Editing an antibody Fv against a Zooshikella Hpt domain-containing protein

The target was an Hpt domain-containing protein from Zooshikella: MEHIDLAALQELQEVMEDEYNQLVETFIRDSEQRIAAMDEALAEHDAEQMRELAHSLKGSCLNMFITPLAHLAREIENLARERQLEPISPLILGLQQEFKTVSRLLKETLTD

The starting Fv, numbered sequentially along each chain, was: VH: QVQLQHSGGGLEQPGGSLRISCAASGFTLSKSRMSWVRQAPGKGLQWVSTISSITGSTHYADSVRGRFTVSRDTSKNMVYLQMNSLRVEDTALYYCVKEGSDDDFWGQGTLVTVSS VL: DIQMTQSPATLSVSPGETVTLSCRASQSTLGDVAWYRHKAGQAPMILVSGTSYRASGAPARFSGSGYGTEFTLTITSLQSEDFAVYYCLQDNSPSYTFGQGTKVEVK

Modelled complex:
């Protein structure tokens, strides 16, 4: 299973040049904040916030060609739209684990 | 109840500046994605900018990047759009939009006219 | 950037008819497509989000569907308030892309 479409990401890196590292660092920082906020939304039973966080994470992942993480976020988004929060808890655990892998891989693409 | 009240529209000359505002109530502003969408006369809807929930990251359409700045003041429950280097094509009705899970919420819009 | 192409540009129909509006995205959206009805002098009204989820304020006669890059909005038994302009939107946060609009007008 490919966590990131690295060929597509390499093409993006070539186009972005000097801006690529900032794009990756912003993605990682923003995603960490969103995932942490998902834990809070779950604890507060806030389905609207959960849906919005999942939607935003999904969009960021698609723009970076990070398809498996985007699919997990979509599943959470759809459940939250239906206000079905109980099934989301184990999905957040899977999301956190996938994001950890994605973060490591993205950091390996950074240049000086 | 979610309410979005616009202010700050008006007439300006090309190259001028204008700030439009959206007063928000009935929700936690820092937890909400807030966007500006505009409609030029006789044209369709066009996204202008977004300030993301939680992260506060700002984003812009290509046509306004470098000229417009979106910001928020959560202590005053305000969203702002600072519009610099205005062009005639920026003439439009500007909507402030709050995303919601069941529905979004749109203000009534404020008219910005750029005319030489 | 993602492009959203709506068709037809104008649709002339009678009240009570069932109509289907089309929207094509230049790349996959993973269910990010929304539909809006915009009547002159009013703010746009969201009808559908997430490709197929009817908004809470939207009448039951509206339904959305789609997969990949092809999306539709169906209006069954078209009412007088439905003669308006309809926009599809790709909401791939942080950006939005609106289609050009489809005008639904009385025949």
């Amino acid at each position: 299973m490919e966590h990131i479409d690295l060929a597509a990401l390499q093409e993006l890196q070539e186009v972005m040049e000097d801006e690529y590292n900032q794009l990756v660092e912003t993605f990682i920082r923003d995603s960490e904040q969103r995932i942490a906020a998902m834990d809070e939304a779950l604890a507060e039973h806030d389905a609207e916030q959960m849906r919005e966080l999942a939607h935003s994470l999904k969009g960021s992942c698609l723009n970076m060609f990070i398809t498996p993480l985007a699919h997990l976020a979509r599943e959470i988004e759809n459940l939250a739209r239906e206000r079905q929060l109980e099934p989301i808890s184990p999905l957040i655990l899977g999301l956190q684990q996938e994001f950890k892998t994605v973060s490591r891989l993205l950091k390996e693409t950074l240049t000086d | 109840q979610v309410q979005l009240q616009h202010s700050g529209g008006g007439l300006e000359q090309p190259g001028g500046s204008l700030r439009i505002s959206c007063a928000a109530s009935g929700f936690t502003l820092s937890k909400s994605r807030m966007s500006w969408v505009r409609q030029a006369p006789g044209k369709g809807l066009q996204w202008v900018s977004t300030i993301s929930s939680i992260t506060g990251s700002t984003h812009y359409a290509d046509s306004v990047r470098g000229r417009f700045t979106v910001s928020r003041d959560t202590s005053k429950n305000m969203v702002y759009l600072q519009m610099n280097s205005l062009r005639v094509e920026d003439t439009a009705l500007y909507y402030c939009v709050k995303e919601g899970s069941d529905d979004d919420f749109w203000g009534q819009g404020t008219l910005v006219t750029v005319s030489s | 950037d993602i492009q959203m192409t709506q068709s037809p540009a104008t649709l002339s129909v009678s009240p009570g008819e069932t109509v289907t509006l089309s929207c094509r995205a230049s790349q996959s959206t993973l269910g990010d497509v929304a539909w809006y009805r915009h009547k002159a002098g009013q703010a746009p009204m969201i009808l559908v989000s997430g490709t197929s989820y009817r908004a809470s304020g939207a009448p039951a006669r509206f339904s959305g569907s789609g997969y990949g890059t092809e999306f539709t909005l169906t209006i069954t038994s078209l009412q007088s308030e439905d003669f308006a302009v309809y926009y599809c939107l790709q909401d791939n946060s942080p950006s939005y892309t609106f289609g050009q609009g489809t005008k639904v007008e009385v025949k």

Binding was never measured; all structures and outcomes here are computed predictions.

The first step was heavy-chain K31->L in CDR-H1, where the lysine made a salt bridge with target E44 and lay against Q49. Relative to the starting design, the edit was predicted to be highly detrimental to binding. No reliable pose emerged, but a leucine cannot pair with a glutamate, and this polar patch probably needed the charge.

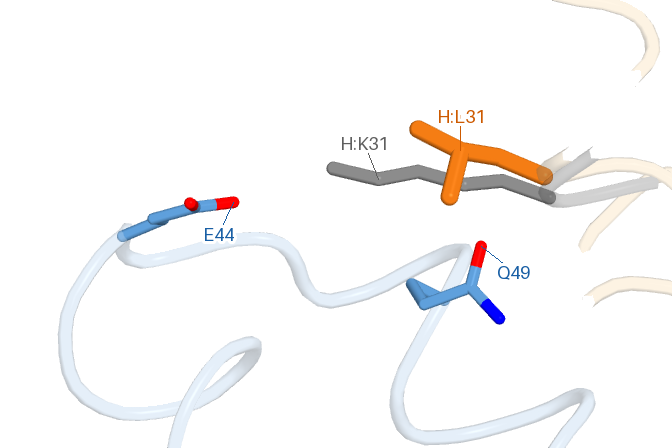
Heavy-chain K31->L overlaid on the earlier pose, with the old side chain gray, the new one orange, and target E44 and Q49 blue. Only one of the repeated predictions is pictured each time, with dashes for its possible hydrogen bonds; the description keeps to bonds found in a majority of the models.

Next came heavy-chain R33->Y, replacing a CDR-H1 arginine that only grazed target E52 and H55. The predicted binding outlook was strongly negative, and the starting design remained the incumbent. The variant could not be placed with confidence, and such faint contacts do not explain why, though a bulky ring may have fitted poorly.

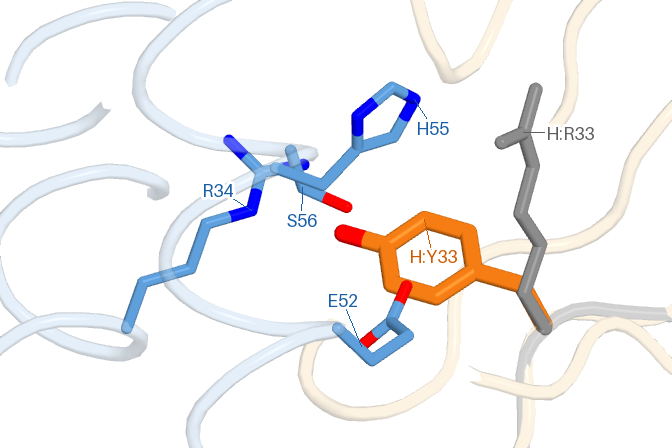
Heavy-chain R33->Y overlaid on the earlier pose, near target R34, E52, H55 and S56.

Step three combined heavy-chain R33->Q + G100->Y with light-chain L30->Y + G50->W. Of the old residues, only light-chain L30 was well engaged, lying against target K58, L62, H71 and R74 with a backbone hydrogen bond to K58. What the set did to predicted binding was reduce it sharply. There was no dependable pose; aromatics in place of two glycines might have crowded the interface, but no edit can be singled out.

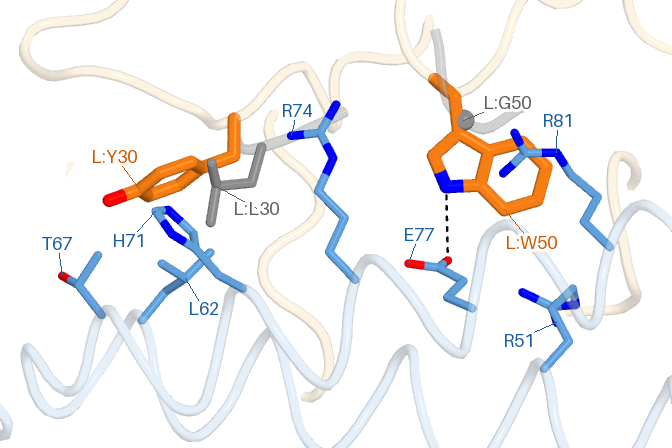
Light-chain L30->Y + G50->W, with target R51, L62, H71, R74 and R81.

Step four was heavy-chain R33->K + I54->W + T55->W with light-chain D91->L. The first two positions made only glancing contact, heavy-chain T55 rested on target D30, Q33 and R34, and light-chain D91 hydrogen-bonded to target H55. The combination was predicted to be a major setback. It gave no convincing complex, perhaps because adjacent tryptophans overfilled the site or because leucine lacked the aspartate's polar group.

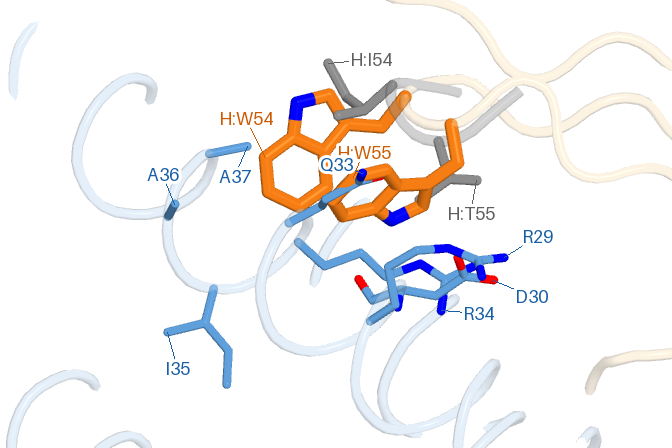
Heavy-chain I54->W + T55->W overlaid on the earlier pose, by target D30, Q33, R34 and A37.

Heavy-chain S52->N changed a CDR-H2 serine that just reached target R34. Against the target, it made for a much worse predicted binder. The pose became uncertain, and the original contacts offer no clear reason for so large an effect.

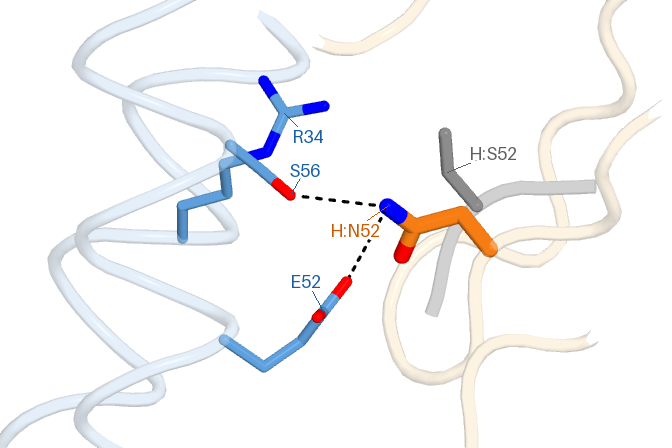
Heavy-chain S52->N, with target R34, E52 and S56.

The heavy-chain S57->P variant was built from the incumbent at a CDR-H2 serine that hydrogen-bonded to target D30. It was modelled as by far the weaker binder. No trustworthy pose resulted; proline removed the hydroxyl and may also have distorted the loop.

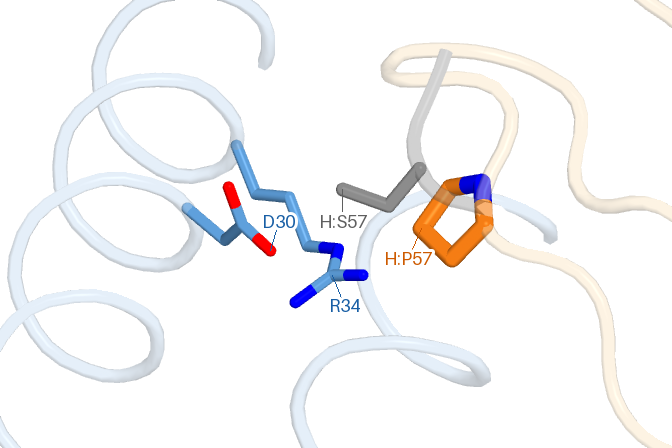
Heavy-chain S57->P, with target D30 and R34.

In the same loop, heavy-chain S53->H replaced a serine hydrogen-bonded to target E52. Relative to the incumbent, it was computed to be very detrimental to binding. The histidine leaned on that glutamate without the hydrogen bond, and heavy-chain E99 lost its salt bridge to target R51. Neighbouring residues gained contacts with target L53 and S56, but these apparently did not make up for losing a small, well-placed hydroxyl.

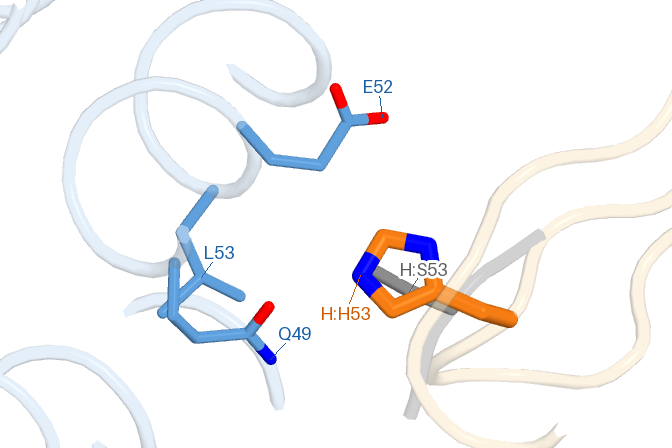
Heavy-chain S53->H, with target Q49, E52 and L53.

Light-chain D32->N neutralized a CDR-L1 aspartate that paired with target K58 but also sat near the like-charged E77. Its computed binding outlook was strongly negative. No pose was well supported, but since asparagine is nearly the same shape, the salt bridge was probably worth more than any relief from repulsion.

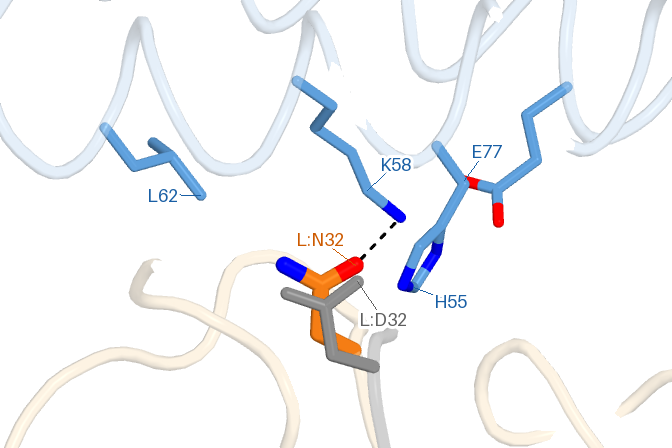
Light-chain D32->N, with target H55, K58, L62 and E77.

Heavy-chain I54->V trimmed a CDR-H2 residue that brushed target Q33, Q49 and L53. What it did to predicted binding was essentially nothing, so the incumbent kept its isoleucine. The valine settled against target L53, while light-chain D32 gained a salt bridge to target R81. Either branched hydrophobic residue seemed to serve here.

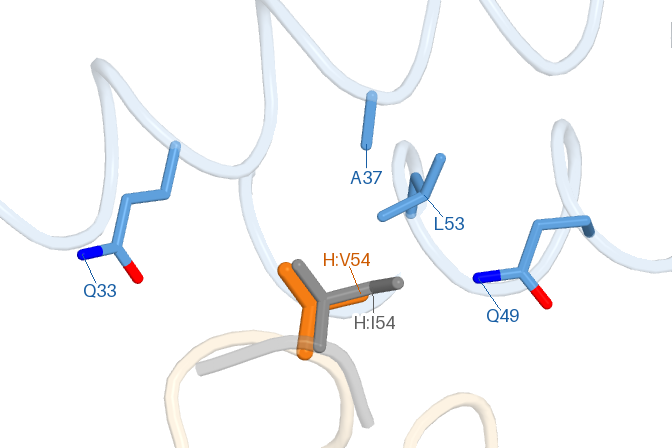
Heavy-chain I54->V, with target Q33, A37, Q49 and L53.

Step ten joined heavy-chain S53->R + D102->L to light-chain G31->S + Y53->Q. The serine had hydrogen-bonded to target E52, the aspartate had paired with target R83, and the tyrosine had covered target R81 and E82; the glycine had no lasting contact. The prediction was a severe setback. No reliable complex formed in the model, plausibly because several interactions were disturbed at once.

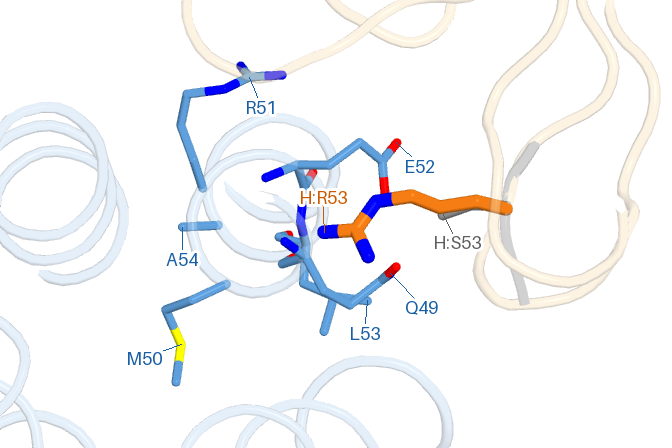
Heavy-chain S53->R overlaid on the earlier pose, near target Q49, R51, E52 and L53.

Light-chain S93->Y enlarged a CDR-L3 serine that skimmed target H55, S56, G59, S60 and N63. It made for a better predicted binder and became the incumbent. The tyrosine lay against target R34 and S56, hydrogen-bonded to R34, and made a backbone hydrogen bond to N63. Elsewhere, light-chain D32 gained a salt bridge to target R81, and heavy-chain S101 came off target R51. The ring probably filled space that serine had left open, carrying its hydroxyl within reach of the arginine.

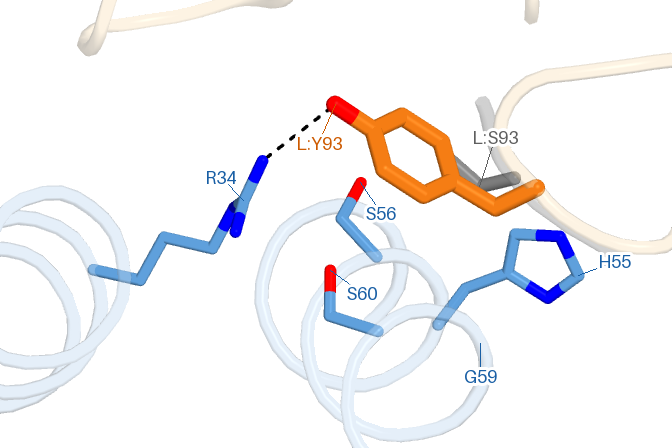
Light-chain S93->Y, with target R34, H55, S56, G59 and S60.

The heavy-chain S52->E variant was built from this new incumbent, in which the serine still scarcely met target R34. It was predicted to be the stronger binder and was carried forward. The glutamate formed a salt bridge with target R34, and heavy-chain R33 engaged target E52 and S56, although hydrogen bonds to target D30 and K58 were lost. Neutral asparagine had fared badly here, albeit in the starting design, which suggests that the negative charge was what helped.

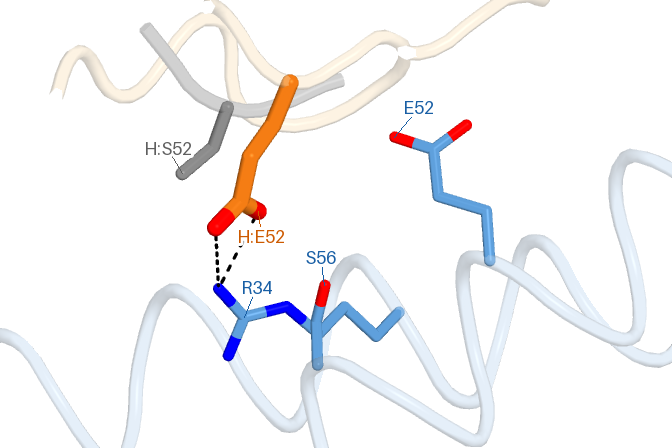
Heavy-chain S52->E, with target R34, E52 and S56.

Step thirteen was heavy-chain S30->R + R33->P with light-chain L30->F + N92->F. Heavy-chain R33 was now hydrogen-bonded to target E52 and S56, and light-chain L30 touched target L62 and R74; the other two had no persistent contact in the incumbent. The set was predicted to be beneficial for binding, and all four edits were kept.

Light-chain F92 spread over target G59, L62 and N63, with light-chain F30 also on L62. Heavy-chain P33 rested on target E52, while heavy-chain R30 found no steady partner. In CDR-H3, K98 and E99 lost their salt bridges to target E48 and R51, and heavy-chain S101 engaged those residues instead. Burying target L62 under aromatic rings is a plausible source of the gain, but no edit was tested alone.

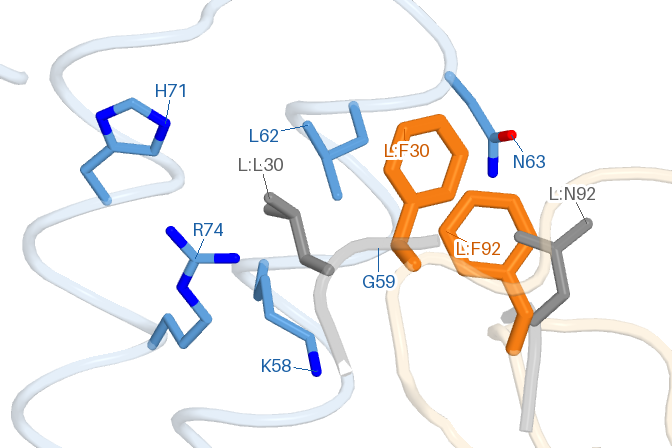
Light-chain L30->F + N92->F, with target G59, L62, N63 and R74.

Then came heavy-chain P33->R + E52->N with light-chain F92->N + Y93->F. The proline had touched target E52, the phenylalanine had covered the target's L62 patch, and both glutamate and tyrosine had held target R34. The modelled binding outlook was strongly negative. Light-chain F93 still lay along target S56, G59 and S60, but both polar links to R34 were gone, and light-chain N92 made no stable contact. Either loss could have contributed, as could heavy-chain I54 lifting off target Q33 and L53.

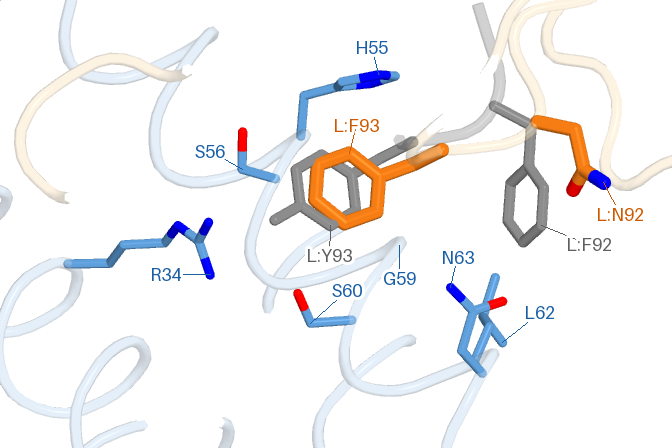
Light-chain F92->N + Y93->F, with target R34, S56, G59, L62 and N63.

Step fifteen combined heavy-chain T55->A with light-chain S49->N + Y53->K + Y93->L. The threonine had rested on target D30 and R34, and the three light-chain residues had hydrogen-bonded to target R81, N78 and R34, respectively. The effect on predicted binding was to reduce it greatly. Those three bonds disappeared, light-chain L93 touched target H55 instead of S56, G59 and S60, and light-chain K53 held only target R81. New hydrogen bonds from CDR-H2 apparently could not offset the lost bonds and aromatic surface, though the blame cannot be divided.

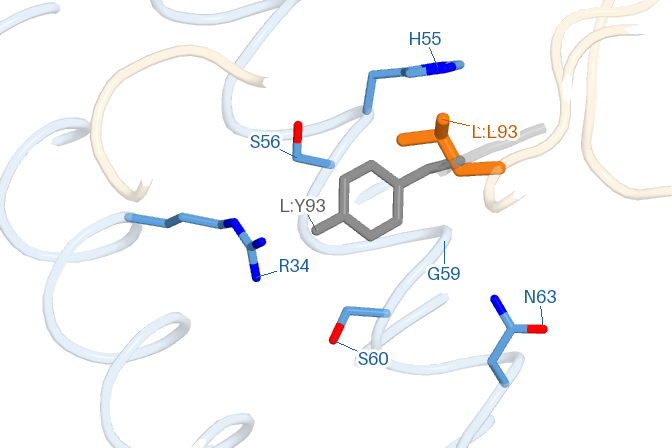
Light-chain Y93->L, with target R34, H55, S56, G59 and S60.

Step sixteen was heavy-chain S57->R + S101->H with light-chain D91->Q + F92->L. The first serine had hydrogen-bonded to target D30 and the second to target E48 and R51; the aspartate's backbone had bound target H55, and the phenylalanine had covered target G59, L62 and N63. This was predicted to be a setback. Heavy-chain R57 paired with target D30 but approached the like-charged R29, and heavy-chain H101 reached toward target A80 and R81. Light-chain Q91 kept the backbone bond, while light-chain L92 hardly reached target L62. Thinner packing and charge repulsion may have outweighed the new contacts.

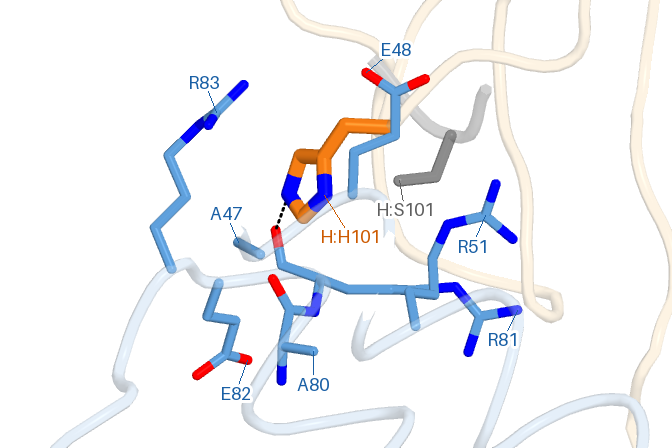
Heavy-chain S101->H, with target A47, E48, R51, A80, R81 and R83.

Light-chain Y53->I replaced the CDR-L2 tyrosine that lay across target N78, R81 and E82 and hydrogen-bonded to N78. It made for a worse predicted binder than the incumbent. Isoleucine touched only target R81, suggesting that this polar surface suited tyrosine's reach and hydroxyl better than a short aliphatic group.

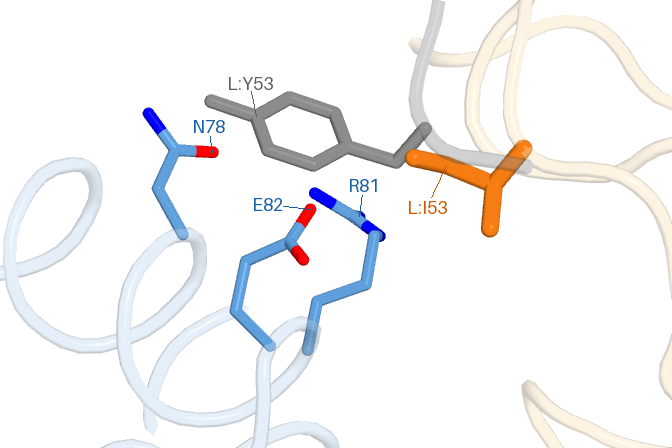
Light-chain Y53->I, with target N78, R81 and E82.

The best design was therefore the one from step thirteen, carrying heavy-chain S30->R + R33->P + S52->E and light-chain L30->F + N92->F + S93->Y. Its interface was confidently modelled, and it was predicted to be far better than the start.

Its sequence was: VH: QVQLQHSGGGLEQPGGSLRISCAASGFTLRKSPMSWVRQAPGKGLQWVSTIESITGSTHYADSVRGRFTVSRDTSKNMVYLQMNSLRVEDTALYYCVKEGSDDDFWGQGTLVTVSS VL: DIQMTQSPATLSVSPGETVTLSCRASQSTFGDVAWYRHKAGQAPMILVSGTSYRASGAPARFSGSGYGTEFTLTITSLQSEDFAVYYCLQDFYPSYTFGQGTKVEVK

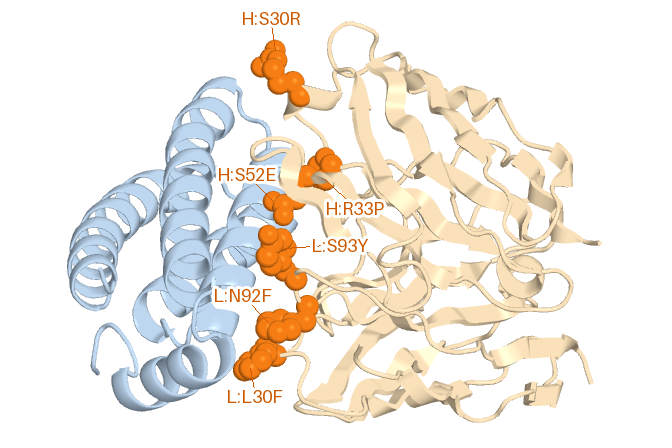
The final complex, with the target pale blue, the binder pale orange, and side chains that differ from the start as orange spheres.

Overall, the predictions favored aromatic cover along the target helix from S56 to N63, with complementary charges around it. The clearest gains came from tyrosine at light-chain 93 and glutamate at heavy-chain 52, both engaging target R34. Phenylalanines at light-chain 30 and 92, over target L62, and proline at heavy-chain 33 were supported only as part of a group.

They also favored keeping heavy-chain K31 by target E40 and E44, light-chain D32 against target K58, light-chain Y53 across target N78, R81 and E82, and serines at heavy-chain 53 and 57. Heavy-chain 54 accepted isoleucine or valine. They disfavored neutralizing those charged anchors, trading interface aromatics for aliphatic residues, and introducing tyrosine at heavy-chain 33, asparagine at 52, a bulky residue at 53 or proline at 57.